Editing a nanobody against a Bacillaceae arsenate reductase

The binder covers a patch of arsenate reductase from Bacillaceae formed by a helix, a short loop and the strand that follows. The binder is a nanobody of 122 residues, and both chains are numbered sequentially, without antibody numbering. All structures and outcomes here are computed predictions, untested by experiment.

Target sequence: MFRFYWYPNCSTCKNAKNWLDANDVSYEAIHIVENPPSPEILQEAADKSGLPLTKLFNTSGKVYREGGYKEKIKEADDAQLKSWLSENGMLIKRPLLIGEKSAAVGFKPEAYETVTASN

Starting binder: QVQLVESGGGSVQAGGSLRLSCAASGSIFSISTMGWYRQAPGKQRELVAAITSDGYTKYADFVKGRFTISRDNAKNTVYLQMNSLKPEDTAVYYCKASVQTGTTVIRYTIYWGQGTQVTVSS

This is the structural model for those sequences.
């Protein structure tokens, strides 16, 4: 079972959802702002995607820029990073697809092919 | 619960065109994806093209550039415009609908049409 964290008004998220639906992939659809991933799920996503936690931040977003996170991240440990991300889903890069063995952050069809094929 | 009716098949010469139609009826609220598959004698059924309700399209590599899938959501009808047809396109073409079951946990029930014969002569 795949977990798909998305924001319905995001065009990249809509493209990813369309890809999943066109490929008949079963998944749990989770609103990333209303039900943001917990610190444990954020760690899982980082581990399974091979990305550091800092790469899970939506750096092009208004919340990120206006909240000064570019500077705040420089002084933060992993627990603080996960706390910020889990407390405000608008800080999280979307969509987020978490499979059993791998995860994808953002949407690229080839990454989704890998995640959905690997179980 | 979903019935699919294909039309538009027939015989054409190589280089010709055909337009397939497939109308869906019944419990149509949750159709997320419609598409076309084909099966030639002695071969397995293979994807030709699919389209979601939002207009996202997927094509098999062998048909890119020659075929165009489109969808009229108000009529619950999917179309396949087939241009530059080749003898190897000869097959029975099947309409497929993927009906979403669930809103939080997304799963699908698949429905098939009866098929329409496309024959391309050299």
């Amino acid at each position: 079972m795949f977990r798909f964290y998305w924001y319905p008004n995001c065009s990249t998220c809509k493209n990813a959802k369309n890809w999943l639906d066109a490929n008949d992939v079963s998944y749990e659809a989770i609103h990333i702002v209303e039900n943001p991933p917990s610190p444990e799920i954020l760690q899982e996503a980082a581990d399974k995607s091979g990305l550091p936690l800092t790469k899970l931040f939506n750096t092009s977003g208004k919340v990120y820029r206006e909240g000064g996170y570019k500077e705040k991240i420089k002084e933060a440990d992993d627990a603080q990073l996960k706390s910020w991300l889990s407390e405000n889903g608008m800080l999280i890069k979307r969509p987020l697809l978490i499979g059993e063995k791998s995860a994808a952050v953002g949407f690229k069809p080839e990454a989704y092919e890998t995640v959905t094929a690997s179980n | 619960q979903v019935q699919l009716v294909e039309s538009g098949g027939g015989s054409v010469q190589a280089g010709g065109s055909l337009r397939l139609s497939c109308a869906a009826s019944g419990s149509i609220f949750s159709i997320s994806t419609m598409g076309w598959y084909r099966q030639a004698p002695g071969k397995q059924r293979e994807l030709v093209a699919a389209i979601t309700s939002d207009g996202y399209t997927k094509y098999a590599d062998f048909v890119k550039g020659r075929f165009t899938i489109s969808r009229d959501n108000a009529k619950n009808t999917v179309y396949l415009q087939m241009n530059s047809l080749k003898p190897e396109d000869t097959a029975v073409y099947y309409c497929k609908a993927s009906v979403q079951t669930g809103t939080t946990v997304i799963r699908y029930t698949i429905y098939w049409g009866q098929g329409t014969q496309v024959t391309v002569s050299s």

At the outset, the binder's CDR2 lies against the target's helix: T52 hydrogen-bonds to N18, K58 to N23, and Y56 covers N18, W19 and A22. From CDR1, T33 hydrogen-bonds to the target's D21 backbone. In CDR3, K96 and S98 engage the target's D24, while T104 and I106 pair backbone to backbone with its A29 and Y27. Each mutant is compared with the baseline, the best design so far. Edits always name binder residues.

In silico, K96G+S98G+Y108W should greatly lower affinity for the target. No reliable pose emerges. The glycines remove the salt bridge and hydrogen bond to the target's D24, and tryptophan replaces a tyrosine that hydrogen-bonded to D21 and lay against D21, D24 and V25. Leaving D24 without its partners is a plausible cost, though the edits cannot be separated.

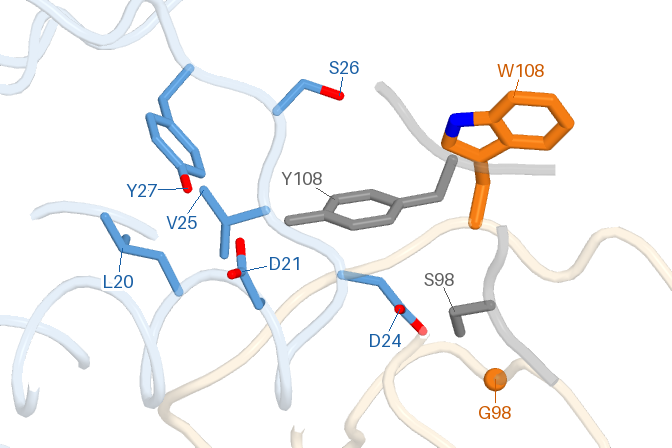
Y108W and S98G near the target's D21, D24 and V25, with old side chains gray, new ones orange and target residues blue. Dashes in these pictures mark polar contacts in a single prediction; the text goes by what most predictions agree on, which may be fewer bonds.

D54L+Y56L+S98N gives a much worse predicted binder. The model cannot place it with confidence. In the baseline, D54 touches the target's N18, Y56 spreads over the helix and S98 hydrogen-bonds to D24. Leucines offer neither a polar partner for N18 nor a broad, flat ring, and asparagine may be too long to copy the serine's bond.

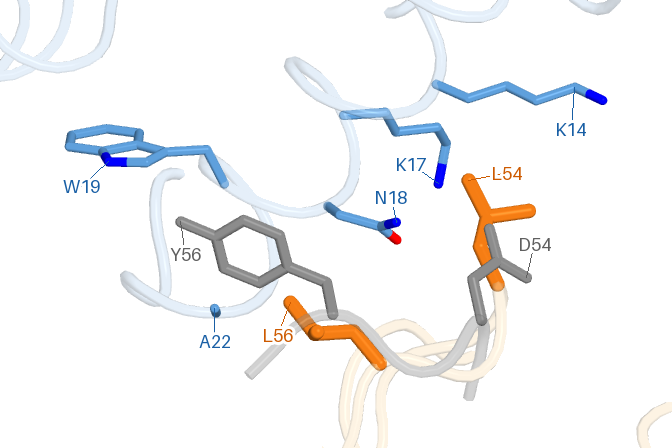
Y56L and D54L near the target's N18, W19 and A22.

Between the baseline and the D54G+T109S mutant, the better predicted binder is the baseline, by far. The mutant has no dependable pose. T109 had no lasting target contact and D54 merely rested on the target's N18, so contacts hardly explain so large a loss. Glycine may make CDR2 too flexible.

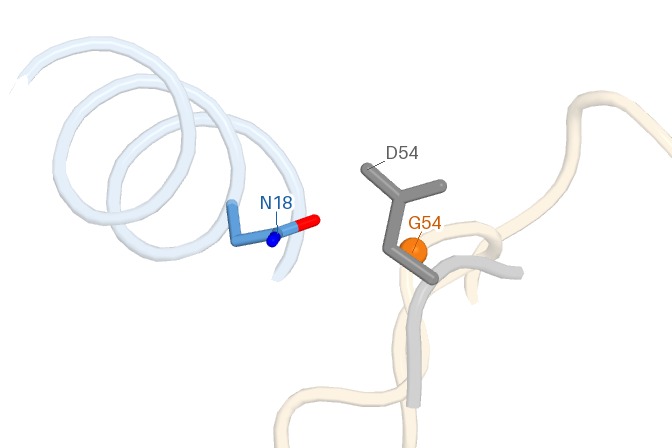
D54G beside the target's N18.

The Y56H+Y108R mutant shows much poorer predicted binding. Its placement is again uncertain. Both tyrosines lay against the target, one on the helix and one around D24. Histidine is smaller and more polar, and arginine, although opposite in charge to the target's D21 and D24, may be a poor substitute for a rigid ring.

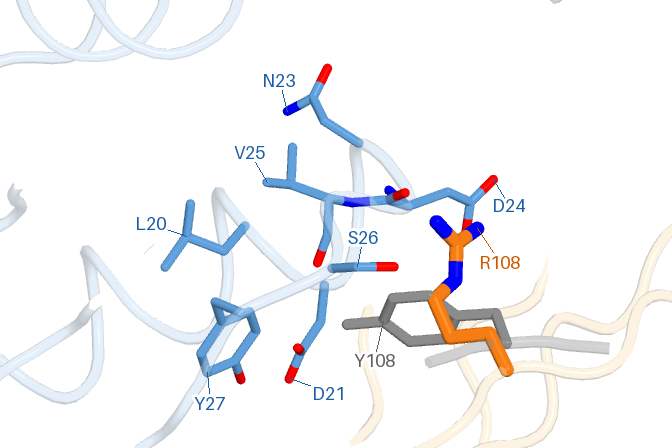
Y108R near the target's D21, D24 and V25.

Y56F+K96T+V105L, compared with the baseline, produces looser predicted binding. F56 covers the same helix residues as tyrosine, suggesting that the ring supplies those contacts. Residue 105 moves from the target's M1 to E28, and Y108 gains a hydrogen bond to the V25 backbone. However, T33 loses its bond to D21, and short, neutral T96 no longer engages D24. The missing salt bridge is a likely cause.

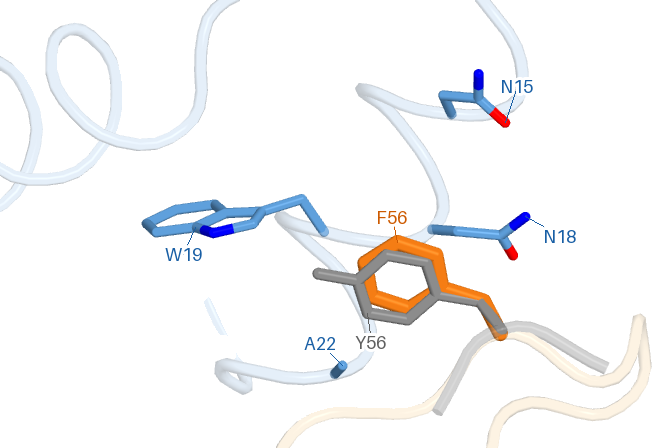
Y56F beside the target's N18, W19 and A22.

For V105I+Y108F, the predicted effect on binding is favorable. I105 rests on the target's E28 instead of M1. F108 gives up the hydrogen bond to D21 but keeps the ring against D21, D24 and V25, and the binder's I110 now touches D24. The hydroxyl therefore seems dispensable, although neither edit can take sole credit. This mutant becomes the baseline.

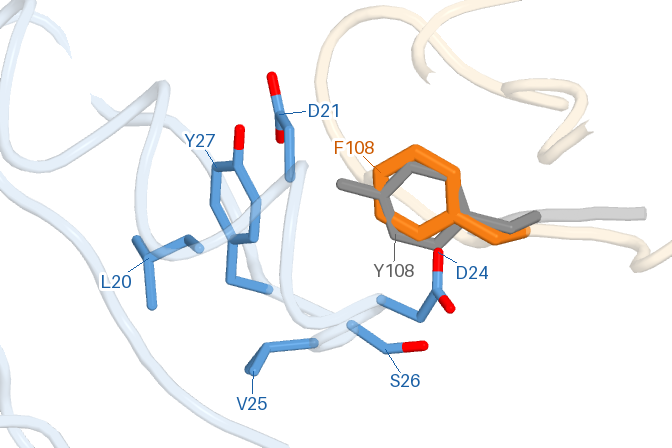
Y108F beside the target's D21, D24 and V25.

In silico, I105K+F108N should sharply reduce affinity. The pose shifts, with K105 only grazing the target's E28 and A29, and N108 grazing V25. The hydrogen bonds made by the binder's T33, S98 and T104 disappear. New contacts, including a bond from framework Y37 to the target's D24, do not compensate. Replacing two hydrophobic side chains with polar ones probably unseats CDR3.

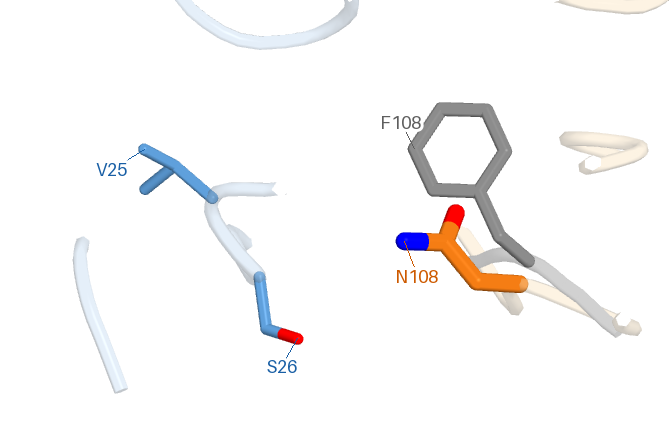
F108N near the target's V25 and S26, with the old binder overlaid on the new pose.

T52N+Y56M+I106F yields a far weaker predicted binder. No trustworthy complex is obtained. T52 had hydrogen-bonded to the target's N18, Y56 had covered the helix, and I106 had paired with Y27. Flexible methionine may cover the helix poorly, while the larger asparagine and phenylalanine may crowd their sites.

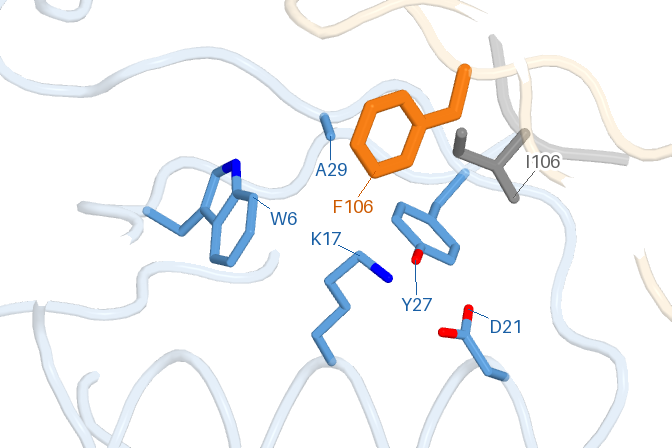
I106F near the target's W6, Y27 and A29.

Of the baseline and the Q100E+T104I+T109D mutant, the better predicted binder is the mutant. Where glutamine scarcely reached the target's K17, E100 forms a salt bridge, albeit near the like charge of D21. The pose shifts and the strand pairing slides by two residues: I104 bonds to the backbone of H31 instead of A29 and rests on E34, while I106 pairs with A29. F108 now lies on the target's Y27. Binder Y37 replaces S98 as a partner for D24, and T33 trades its hydrogen bond for packing on D21. D109 makes no persistent contact. The salt bridge and new pairing may both help, and all three edits are carried forward.

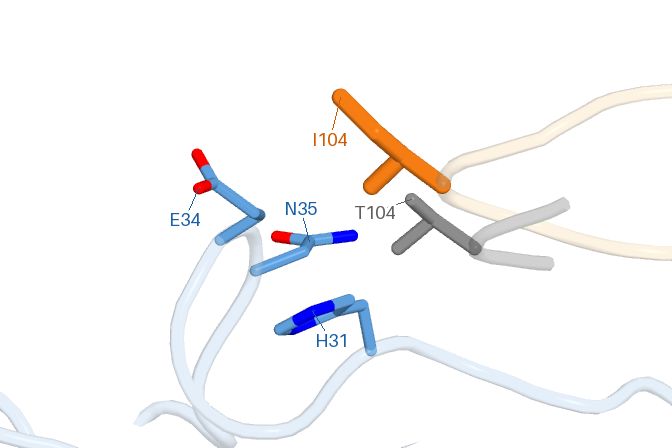
T104I near the target's H31, E34 and N35, with the old binder overlaid on the new pose.

The K96L+I104V+I106V mutant shows markedly poorer predicted binding. The model finds no convincing pose. Leucine cannot form the salt bridge to the target's D24, and the valines trim two residues that pair with its strand. Since valine retains the same backbone groups, the lost charge is the more obvious suspect, though shorter side chains may also matter.

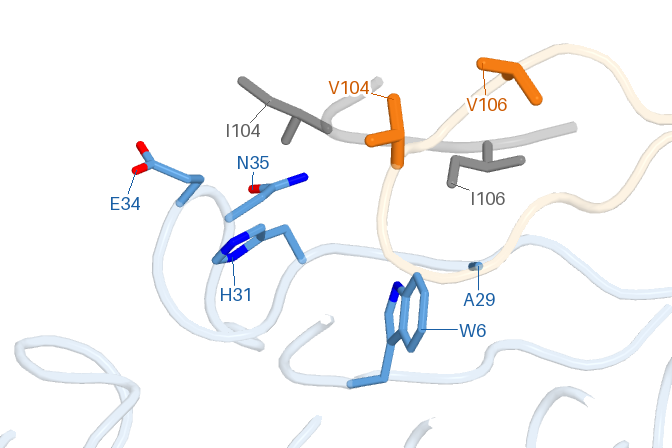
I104V and I106V near the target's A29, H31 and E34.

T33H+I105R, set against the baseline, produces much looser predicted binding. H33 still touches the target's D21, and R105 keeps contact with I30 while forming a salt bridge to E28, on which isoleucine had only rested. These contacts do not explain the loss, but they show that an added salt bridge need not improve a design.

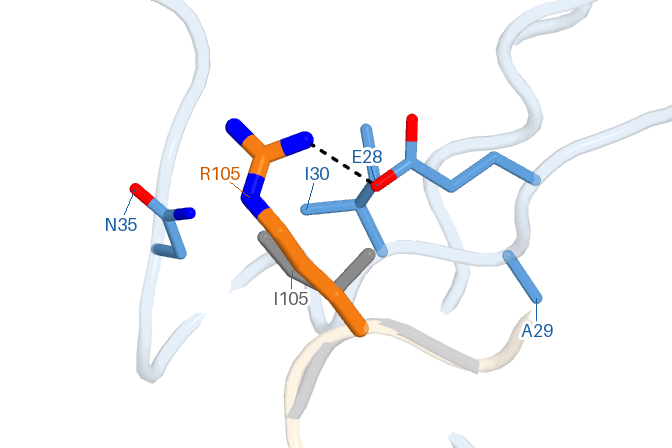
I105R beside the target's E28 and I30.

For D54K+Y56I+F108G, the predicted effect is strongly unfavorable. The pose is unresolved. Lysine reverses the charge of a residue at the fringe of the target's N18, isoleucine removes the ring over the helix, and glycine leaves nothing to lie on Y27. Losing both aromatic surfaces probably costs too much packing.

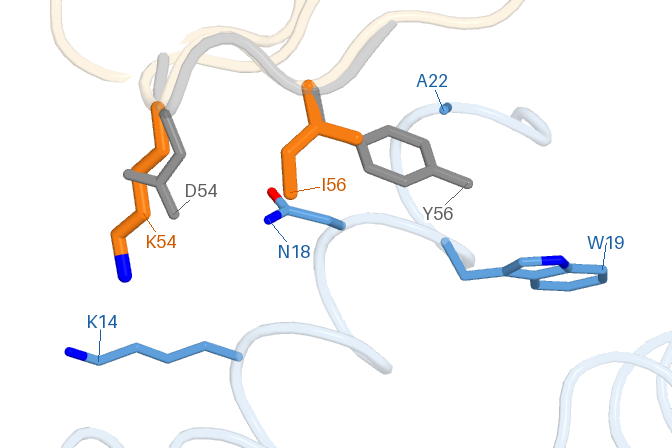
Y56I and D54K near the target's K14, N18, W19 and A22.

In silico, T101K+I104V+I110N should raise affinity. V104 keeps the backbone bond to the target's H31 and the contact with E34, while residues 101 and 110 have no stable target contact before or after. The binder's A50 newly touches the target's A22, but the contacts say little about the gain. I104V is evidently tolerated here, which points to K96L or I106V in the earlier loss. This mutant is the new baseline.

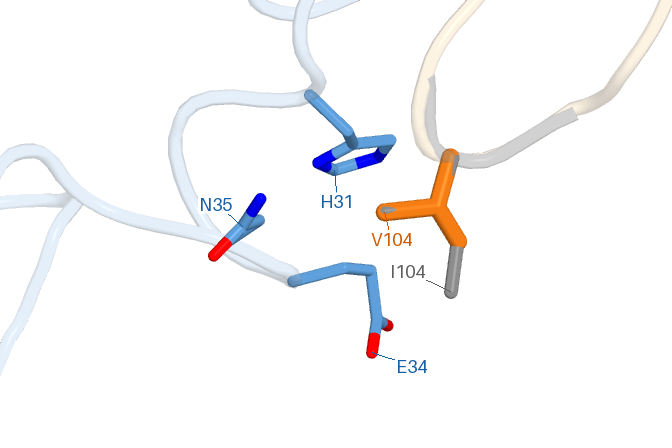
I104V beside the target's H31 and E34.

I105M+I106V makes a much worse predicted binder. M105 still lies on the target's I30. V106 retains the backbone bond to A29 but no longer packs against it, and the binder's D54 loses the hydrogen bond it makes to N18 in this baseline. The extra carbon of isoleucine at 106 may seat the strand, and methionine lacks the branching near the backbone that favors strand geometry.

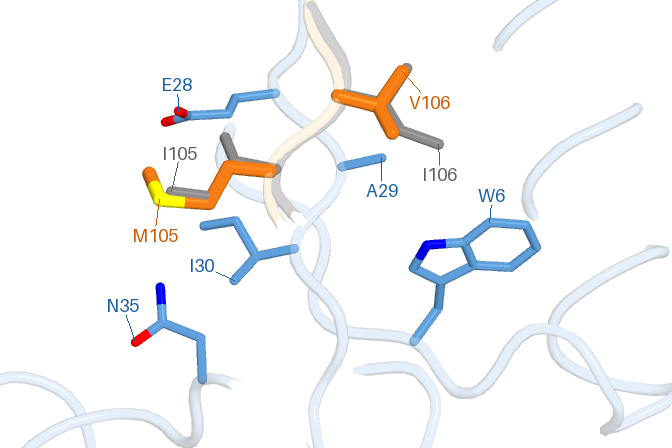
I105M and I106V near the target's E28, A29 and I30.

Between the baseline and the V104I+I105R+F108W mutant, the prediction favors the baseline by a wide margin. I104 keeps the contacts with the target's H31 and E34, W108 stays on Y27, and R105 adds a salt bridge to E28 while still touching I30. The contacts offer no clear cause. Isoleucine at 104 served in an earlier baseline, so suspicion falls on the bulkier tryptophan and on arginine, which again accompanies a large loss.

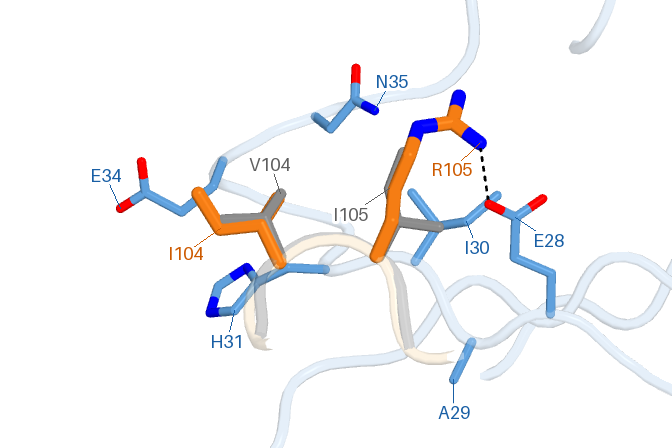
V104I and I105R near the target's E28, I30, H31 and E34.

The D54G+K58I+F108Y mutant shows far poorer predicted binding. G54 and I58 forfeit hydrogen bonds to the target's N18 and N23. Y108 leaves Y27 for its original site around D21, D24 and V25, and the pose shifts back to the starting strand pairing, with V104 on A29 and I106 on Y27. Contacts from the binder's T33, Y37 and A50 vanish. The restored hydroxyl, bonding to D21 and the V25 backbone, may favor the old arrangement, but the weakened hold on the helix could also be responsible.

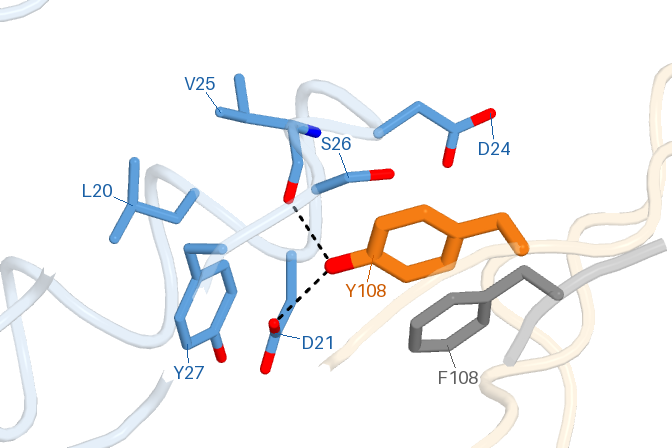
F108Y near the target's D21, V25 and Y27, with the old binder overlaid on the new pose.

The best design overall is the baseline established by T101K+I104V+I110N. It differs from the start by Q100E+T101K+T104V+V105I+Y108F+T109D+I110N, all in CDR3, and is predicted to bind far better, with a confidently modelled interface.

Final binder: QVQLVESGGGSVQAGGSLRLSCAASGSIFSISTMGWYRQAPGKQRELVAAITSDGYTKYADFVKGRFTISRDNAKNTVYLQMNSLKPEDTAVYYCKASVEKGTVIIRFDNYWGQGTQVTVSS

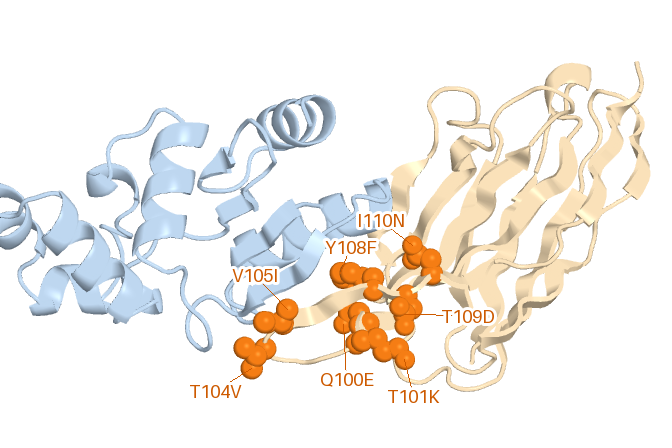
The final complex, with the target pale blue, the binder pale orange and side chains that differ from the start as orange spheres.

On this target, the predictions favor a binder that holds helix, loop and strand together. Along the helix, they favor small polar residues at binder positions 52 and 54 for N18, an aromatic ring at 56 over N18 and A22, lysine at 58 for N23, and glutamate at 100 for K17. The loop's D24 is met by the binder's positive K96 and the hydroxyl of Y37. Along the strand, the preferred arrangement uses branched hydrophobic residues: valine or isoleucine at 104, paired with H31, isoleucine at 105 on I30, and isoleucine at 106, paired with A29. The binder's F108 covers Y27, and its R107 supplies a salt bridge to E28.

The predictions argue against removing the charge at 96, replacing D54, losing the ring at 56, placing long or charged side chains at 105, resizing I106, or exchanging F108 for a polar, tiny or bulkier residue. Because every mutant combines edits, these preferences are inferred from recurring patterns and are not established for any single position.